# Ranking nanobody variants against a Clostridium YmaF family protein

The target was a YmaF family protein from Clostridium: MKQSQTNKRQTHNHEFQSSVDYVKDGEGMEHSHRIAGVTGPSIKDGQSHVHKVNIFIDTSSDHYHEISGTTVPALYINGRKHVHLLMGTTTYDDGHEHNYYLTTLVEDPTTMQKDNKY

The starting nanobody, numbered sequentially rather than by an antibody scheme: EVQLVESGGGLVQPGGSLRLSCAASGFTVSNAIMGWFRQAPGQEREFVAYISNIGDGTDYSDSARGRFTISRDNAKNTVYLQMNSLKPEDTGVYFCAALYISSDNGSWLSVYWGQGTQVTVSS

Backbone model:
């Protein structure tokens, strides 16, 4: 059950798109899975913030995994926009797990801006 | 071709210091967010520090804050990690990473890794 009535003003989140590393599945086939999703909202972390992720990744070789984790604190590109690194290991399924390392897109990438979007 | 080569690892006693270097080629380090990560045996690779591509913005993991300093030398296209007050818990392979490289073509992001350099803190 969500707790939306806890007076939360929305913050921001980040889209991400990546893949996990290649490993052999239970039948010896090298494979990967694609990662796509959106982080949860920002969570204060000292003078910065982090985001949580909990998603499924796509099916490959007749199986899939989940990833969950917390990003590193914000990595500022130009003092206006930032990204986050998310890394970790998938759930153990089909006799293996994968490592992943991804950087999110900037927050709010589609609002029109005058000077840059990177 | 993007390449990152770490050096400066070694064996050191607790309380000692090491300076890691990461020489970059194929891009200019001032156009990239550069980071240091470490991995102990049987553990996941963990964030240590990053330096922003614009200005002097840096940040550190809680375990590194106050003891480690990330810096760059644009003339040598090299990033450093000065590690002071080393503890046995700092033992691991240290990797340099390019976490974001500015591009004229609007590339979303690419993460490039070096091969790593071993740091061992042992009495």

Every structure and every effect on binding described here was computed by a predictive model, and none was measured.

## Round 1: G57A

G57A, in the nanobody's CDR2, was predicted to be beneficial, and the variant became the current lead. Neither glycine nor alanine made steady contact with the target. Elsewhere, binder Y100 gained contact with target V83, while binder Y50 lost its hydrogen bond to the backbone of target A74. Alanine may have stiffened the loop, but the contacts offered no clear explanation.

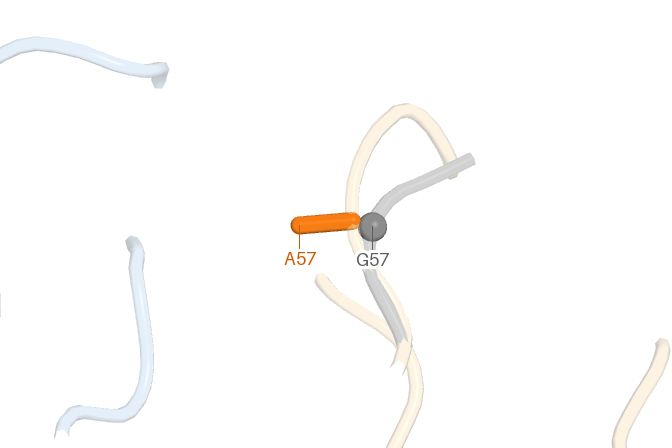
G57A, with the old residue gray and the new one orange; target residues, blue in close-ups, are too distant to appear here. Throughout, dashed lines are the polar contacts of just the one model drawn; the discussion ignores those that don't recur across predictions.

## Round 2: S52V and V111Y

Pairing S52V in CDR2 with V111Y in CDR3 was predicted to be strongly deleterious. S52 had grazed target Y76, and V111 had rested against target Y101 and L102. With a hydroxyl removed at one site and a large ring added at the other, the nanobody could no longer be placed reliably.

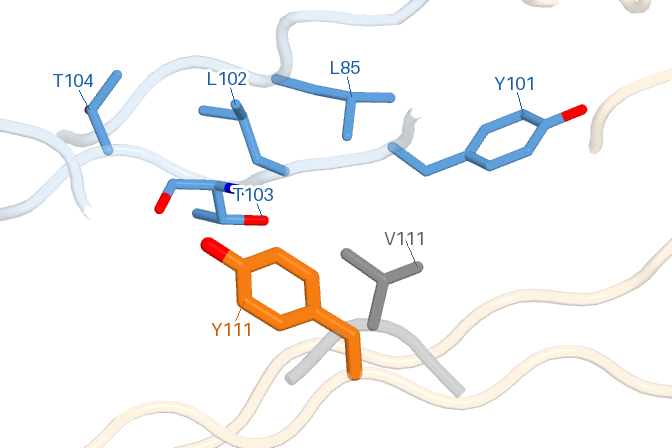
V111Y, overlaid on the earlier pose, near target L85, Y101, L102 and T103.

## Round 3: Y50N and L99K

Y50N in CDR2 and L99K in CDR3 together had a severely deleterious predicted effect. Y50 had contacted target L75 and hydrogen-bonded to the Y76 backbone, while L99 had lain against target L75 and L85. No dependable complex emerged. Polar side chains probably suited these leucines poorly, though the two effects could not be separated.

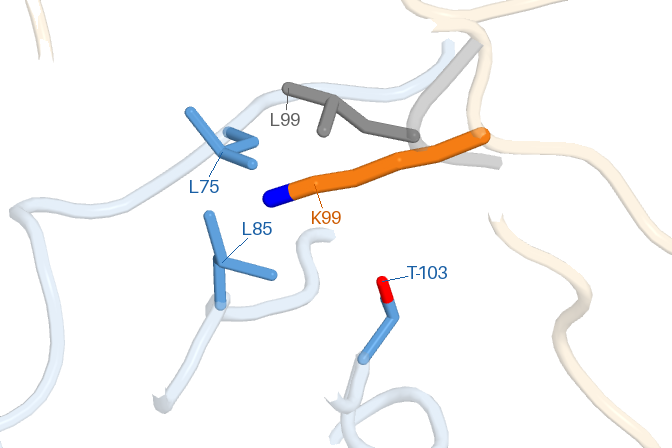
L99K, overlaid on the earlier pose, with target L75, L85 and T103.

## Round 4: Y50L

Y50L alone was predicted to be highly deleterious, leaving the binding mode uncertain. Leucine is hydrophobic, but it lacks tyrosine's reach and has no hydroxyl to offer the backbone of target Y76. A greasy side chain beside target L75 was apparently not enough.

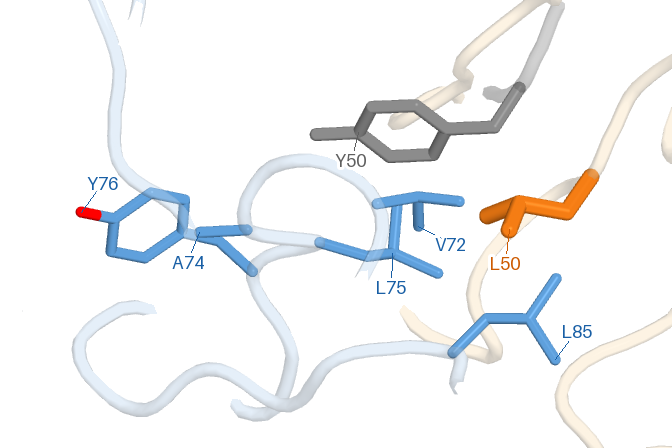
Y50L beside target V72, A74, L75, Y76 and L85.

## Round 5: V111Y

On its own, V111Y was strongly deleterious in the prediction. Valine's contacts with target Y101 and L102 gave way to an unreliable complex, suggesting too little room for a ring. This mutation could have accounted for round 2, so the effect of S52V remained unknown.

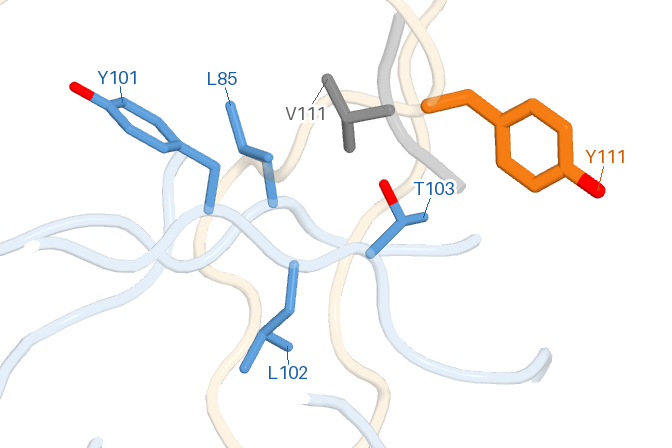
V111Y, superposed on the earlier pose, among target L85, Y101, L102 and T103.

## Round 6: N31D and Y100I

Combining N31D in CDR1 with Y100I in CDR3 was predicted to be strongly beneficial, and both joined G57A in the current lead. Position 31 had no lasting target contact before or after, and I100 gave up tyrosine's contacts with target I77 and V83.

The gains lay elsewhere. Binder F47 reached target P73, and binder N53 hydrogen-bonded to the backbone and side chain of target N78. Binder L99 lost its backbone hydrogen bond to target T103, and binder V111 left target L102. The nanobody may have settled differently, but neither mutation could be credited alone.

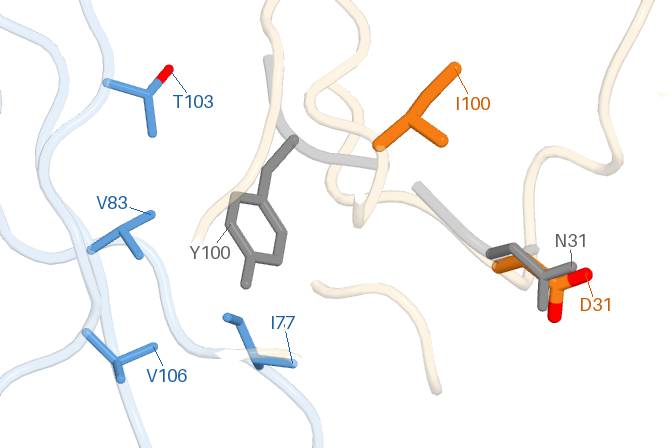
Y100I and N31D, with target I77, V83, T103 and V106.

## Round 7: N105D and G106D

The CDR3 mutations N105D and G106D were predicted to be beneficial and were carried forward. Position 105 still made no steady contact, while the light contacts of position 106 shifted from target I77 and V106 to N78 and V106. Binder I101 newly met target I77. Added negative charge or a less flexible loop might have helped.

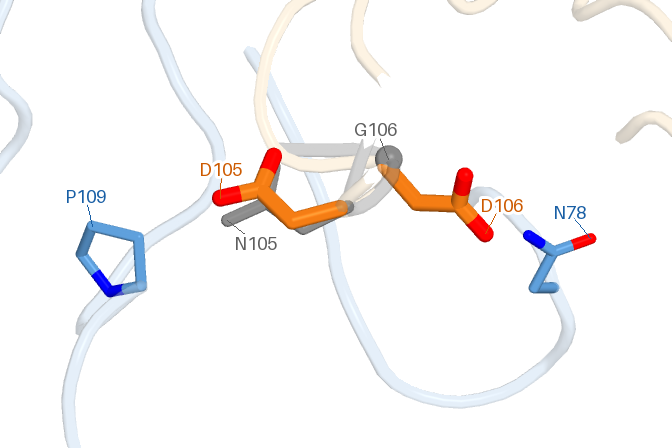
G106D and N105D, with target N78 and P109.

## Round 8: D56S

For D56S in CDR2, the prediction was sharply deleterious. Aspartate had only brushed target G79, and serine held no steady contact. Binder L109 gained a backbone hydrogen bond to target T103, but binder I33 and N53 lost packing against target Y76 and I77, respectively, and binder E44 lost its hydrogen bond to target T89. Such scattered changes suggested an indirect role for the aspartate.

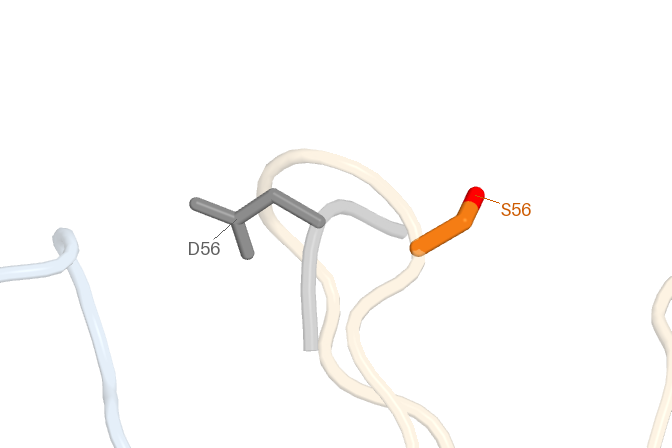
D56S, with the old binder overlaid on the new pose and no target residue close enough to draw.

## Round 9: Y50L and W108R

Y50L with the CDR3 mutation W108R was predicted to be very deleterious. W108 had lain against target Q17 and L105, and the variant had no trustworthy placement. Since Y50L had done similar damage alone, this showed only that arginine did not rescue it.

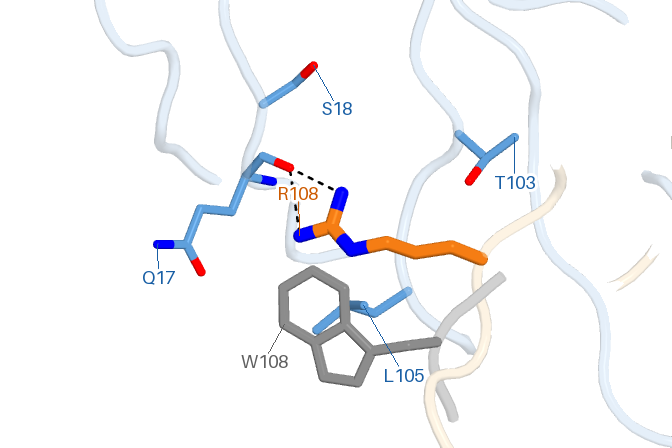
W108R near target Q17, S18, T103 and L105.

## Round 10: I33F

In CDR1, I33F carried a large deleterious effect in the model. Isoleucine had nestled against target L75, Y76 and I77, whereas phenylalanine yielded no convincing complex. Both are hydrophobic, so shape was the likelier problem.

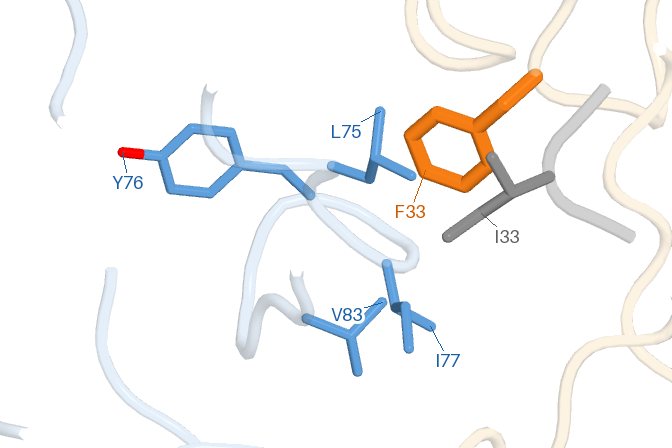
I33F against target L75, Y76, I77 and V83.

## Round 11: Y50W and L109I

Y50W plus L109I in CDR3 was predicted to be severely deleterious. Y50 had engaged target L75 and Y76, and L109 had touched target V83, but the new arrangement was too uncertain to read. Tryptophan is bulkier than tyrosine and lacks its hydroxyl, a plausible cause, although L109I may have contributed.

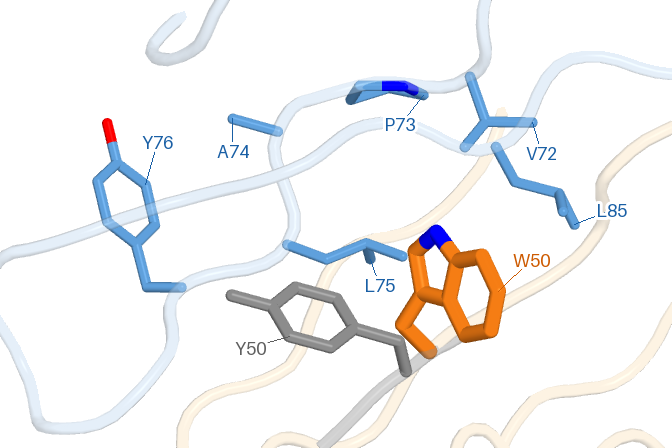
Y50W beside target V72 through Y76 and L85.

## Round 12: W108T and L109Y

Changing adjacent CDR3 residues with W108T and L109Y was predicted to be deleterious. Threonine lost tryptophan's contact with target Q17 and only skimmed L105. Y109 kept target V83 and added I77 and T103, yet binder N53 lost its hydrogen bonds to target N78, and binder I33 left target Y76. The wider contact apparently did not offset these losses.

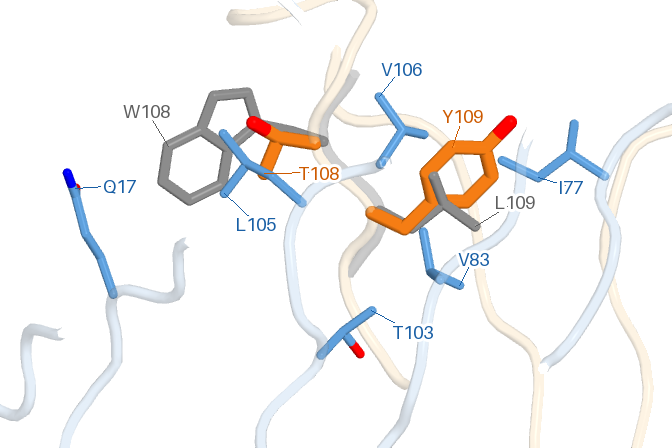
L109Y and W108T, with target Q17, I77, V83, T103 and L105.

## Round 13: Y50L

Y50L, now tried alone on the updated lead, was again predicted to be highly deleterious. Without tyrosine against target L75 and the Y76 backbone, the model found no reliable fit. The intervening mutations had evidently not made Y50 dispensable.

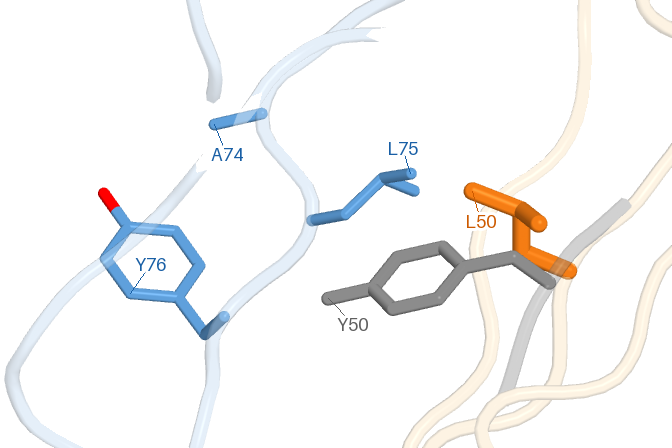
Y50L next to target A74, L75 and Y76.

## Round 14: I33L and D56R

Together, I33L and D56R came out as strongly deleterious in the prediction. Leucine only grazed target L75, Y76 and I77, where isoleucine had sat closely, and arginine lost the light contact with target G79. Binder N53 and I101 also withdrew from target I77. Altered branching, reversed charge or both could have been responsible.

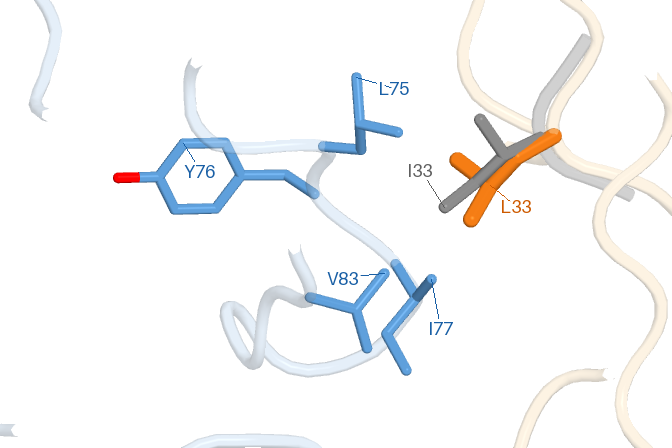
I33L with target L75, Y76, I77 and V83.

## Round 15: S107L and V111Y

The CDR3 pair S107L and V111Y was predicted to be very deleterious. In the current lead, S107 shared a backbone-to-backbone hydrogen bond with target V106, and V111 rested on target L85. The variant could not be positioned with confidence. Given round 5, tyrosine was the likelier cause, leaving the effect of S107L unresolved.

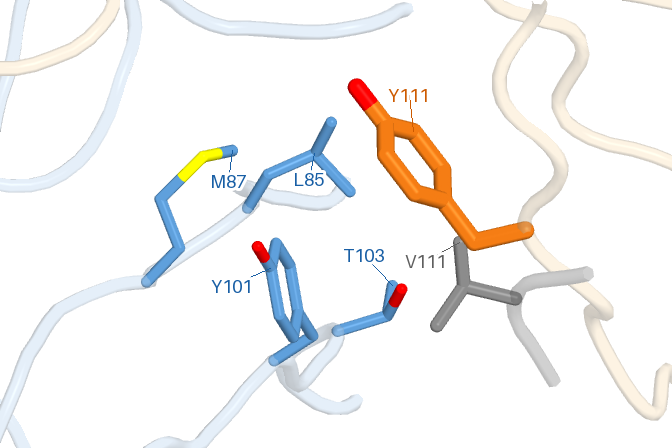
V111Y among target L85, M87, Y101 and T103.

## Round 16: L99Y

L99Y had a heavily deleterious predicted effect. Leucine by now made only glancing contact with target L75, V83 and T103, yet tyrosine left no credible complex. Loose contact need not mean spare room, and this site may tolerate neither a longer side chain nor a polar tip.

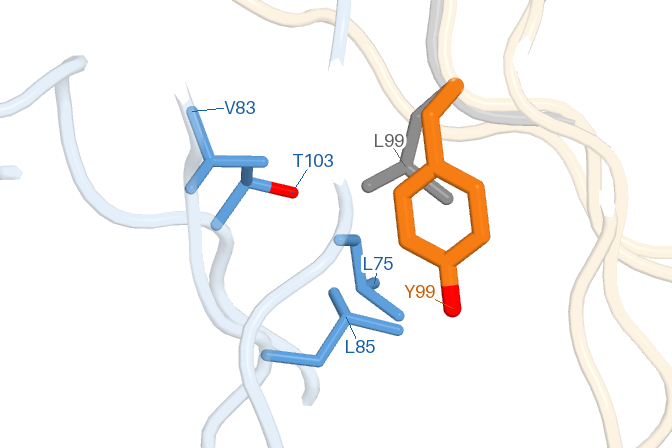
L99Y, overlaid on the earlier pose, with target L75, V83, L85 and T103.

## Round 17: D56N

D56N was predicted to be strongly deleterious. The faint contact with target G79 vanished, as did the hydrogen bonds from binder N53 to target N78, and binder Y50 switched its hydrogen bond from the backbone of target Y76 to that of A74. Asparagine is nearly aspartate's shape but neutral. Alongside serine and arginine, it pointed to a need for negative charge, although no charged partner was evident.

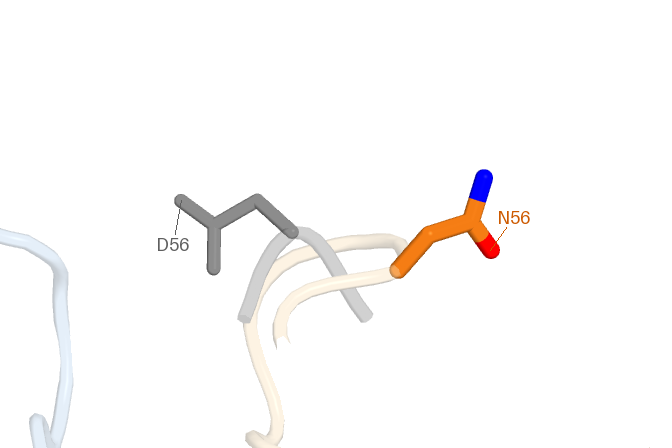
D56N, with the old binder superposed on the new pose and no target residue within drawing range.

## Round 18: N53H and L109Y

N53H in CDR2, combined with L109Y, was severely deleterious by prediction. Histidine stayed against target I77 but lost asparagine's hydrogen bonds to N78. Y109 again spread across target I77, V83 and T103, while binder E44 lost target G88 and T89. The N78 bonds had also disappeared in the other L109Y variant, so histidine could not take sole blame.

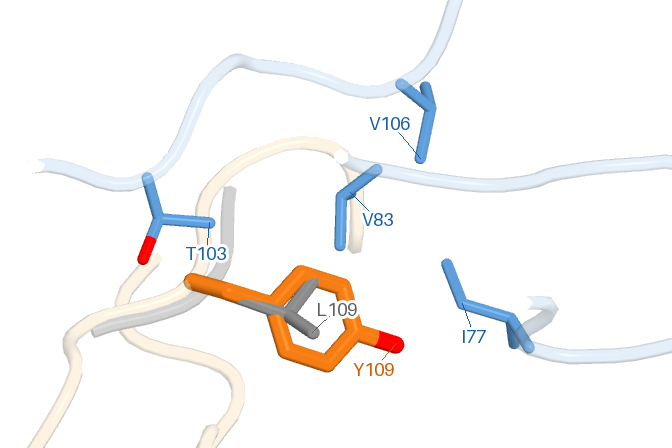
L109Y near target I77, V83, T103 and V106.

## The top-ranked design: N31D, G57A, Y100I, N105D and G106D

The round 7 variant ranked highest, with predicted binding far better than the start and a confidently modelled interface.

Its sequence: EVQLVESGGGLVQPGGSLRLSCAASGFTVSDAIMGWFRQAPGQEREFVAYISNIGDATDYSDSARGRFTISRDNAKNTVYLQMNSLKPEDTGVYFCAALIISSDDDSWLSVYWGQGTQVTVSS

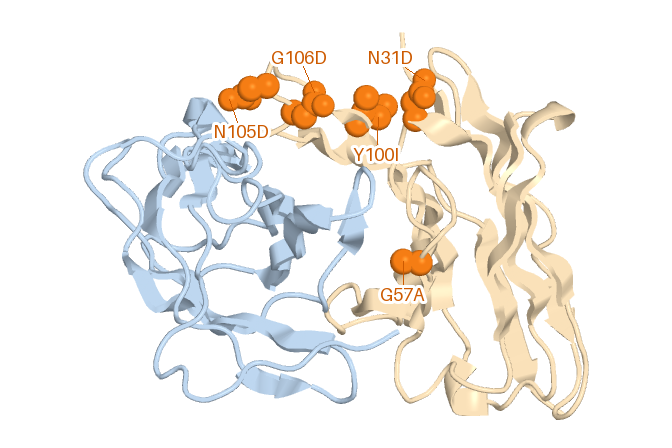
The final complex, with the target pale blue, the binder pale orange and side chains that differ from the start as orange spheres.

## What this target wants from a binder

The predictions favored hydrophobic coverage of the target's strands. Binder I33, Y50 and I101 covered the target's L75 to I77 stretch, while binder L109 and V111 met target V83 and L85. The framework also contributed: F37, R45 and W113 together covered target L85, M87 and Y101, and F47 lay against target V72 and P73. Hydrogen bonds linked binder E44, Y50, N53 and S107 to target T89, Y76, N78 and V106, respectively, often through the target's backbone.

The clearest predicted preferences in the binder were isoleucine at 33, tyrosine's ring and hydroxyl at 50, aspartate at 56, leucine at 99 and a compact valine at 111. Asparagine at 53, tryptophan at 108 and leucine at 109 also looked worth keeping, though they were changed only in pairs.

The predictions argued against aromatic rings at 33, 99 or 111, replacing Y50, and removing the charge at 56. They favored keeping that core and adjusting its margins, with alanine at 57 and the pairs D31 with I100 and D105 with D106, all of which made little or no direct contact with the target.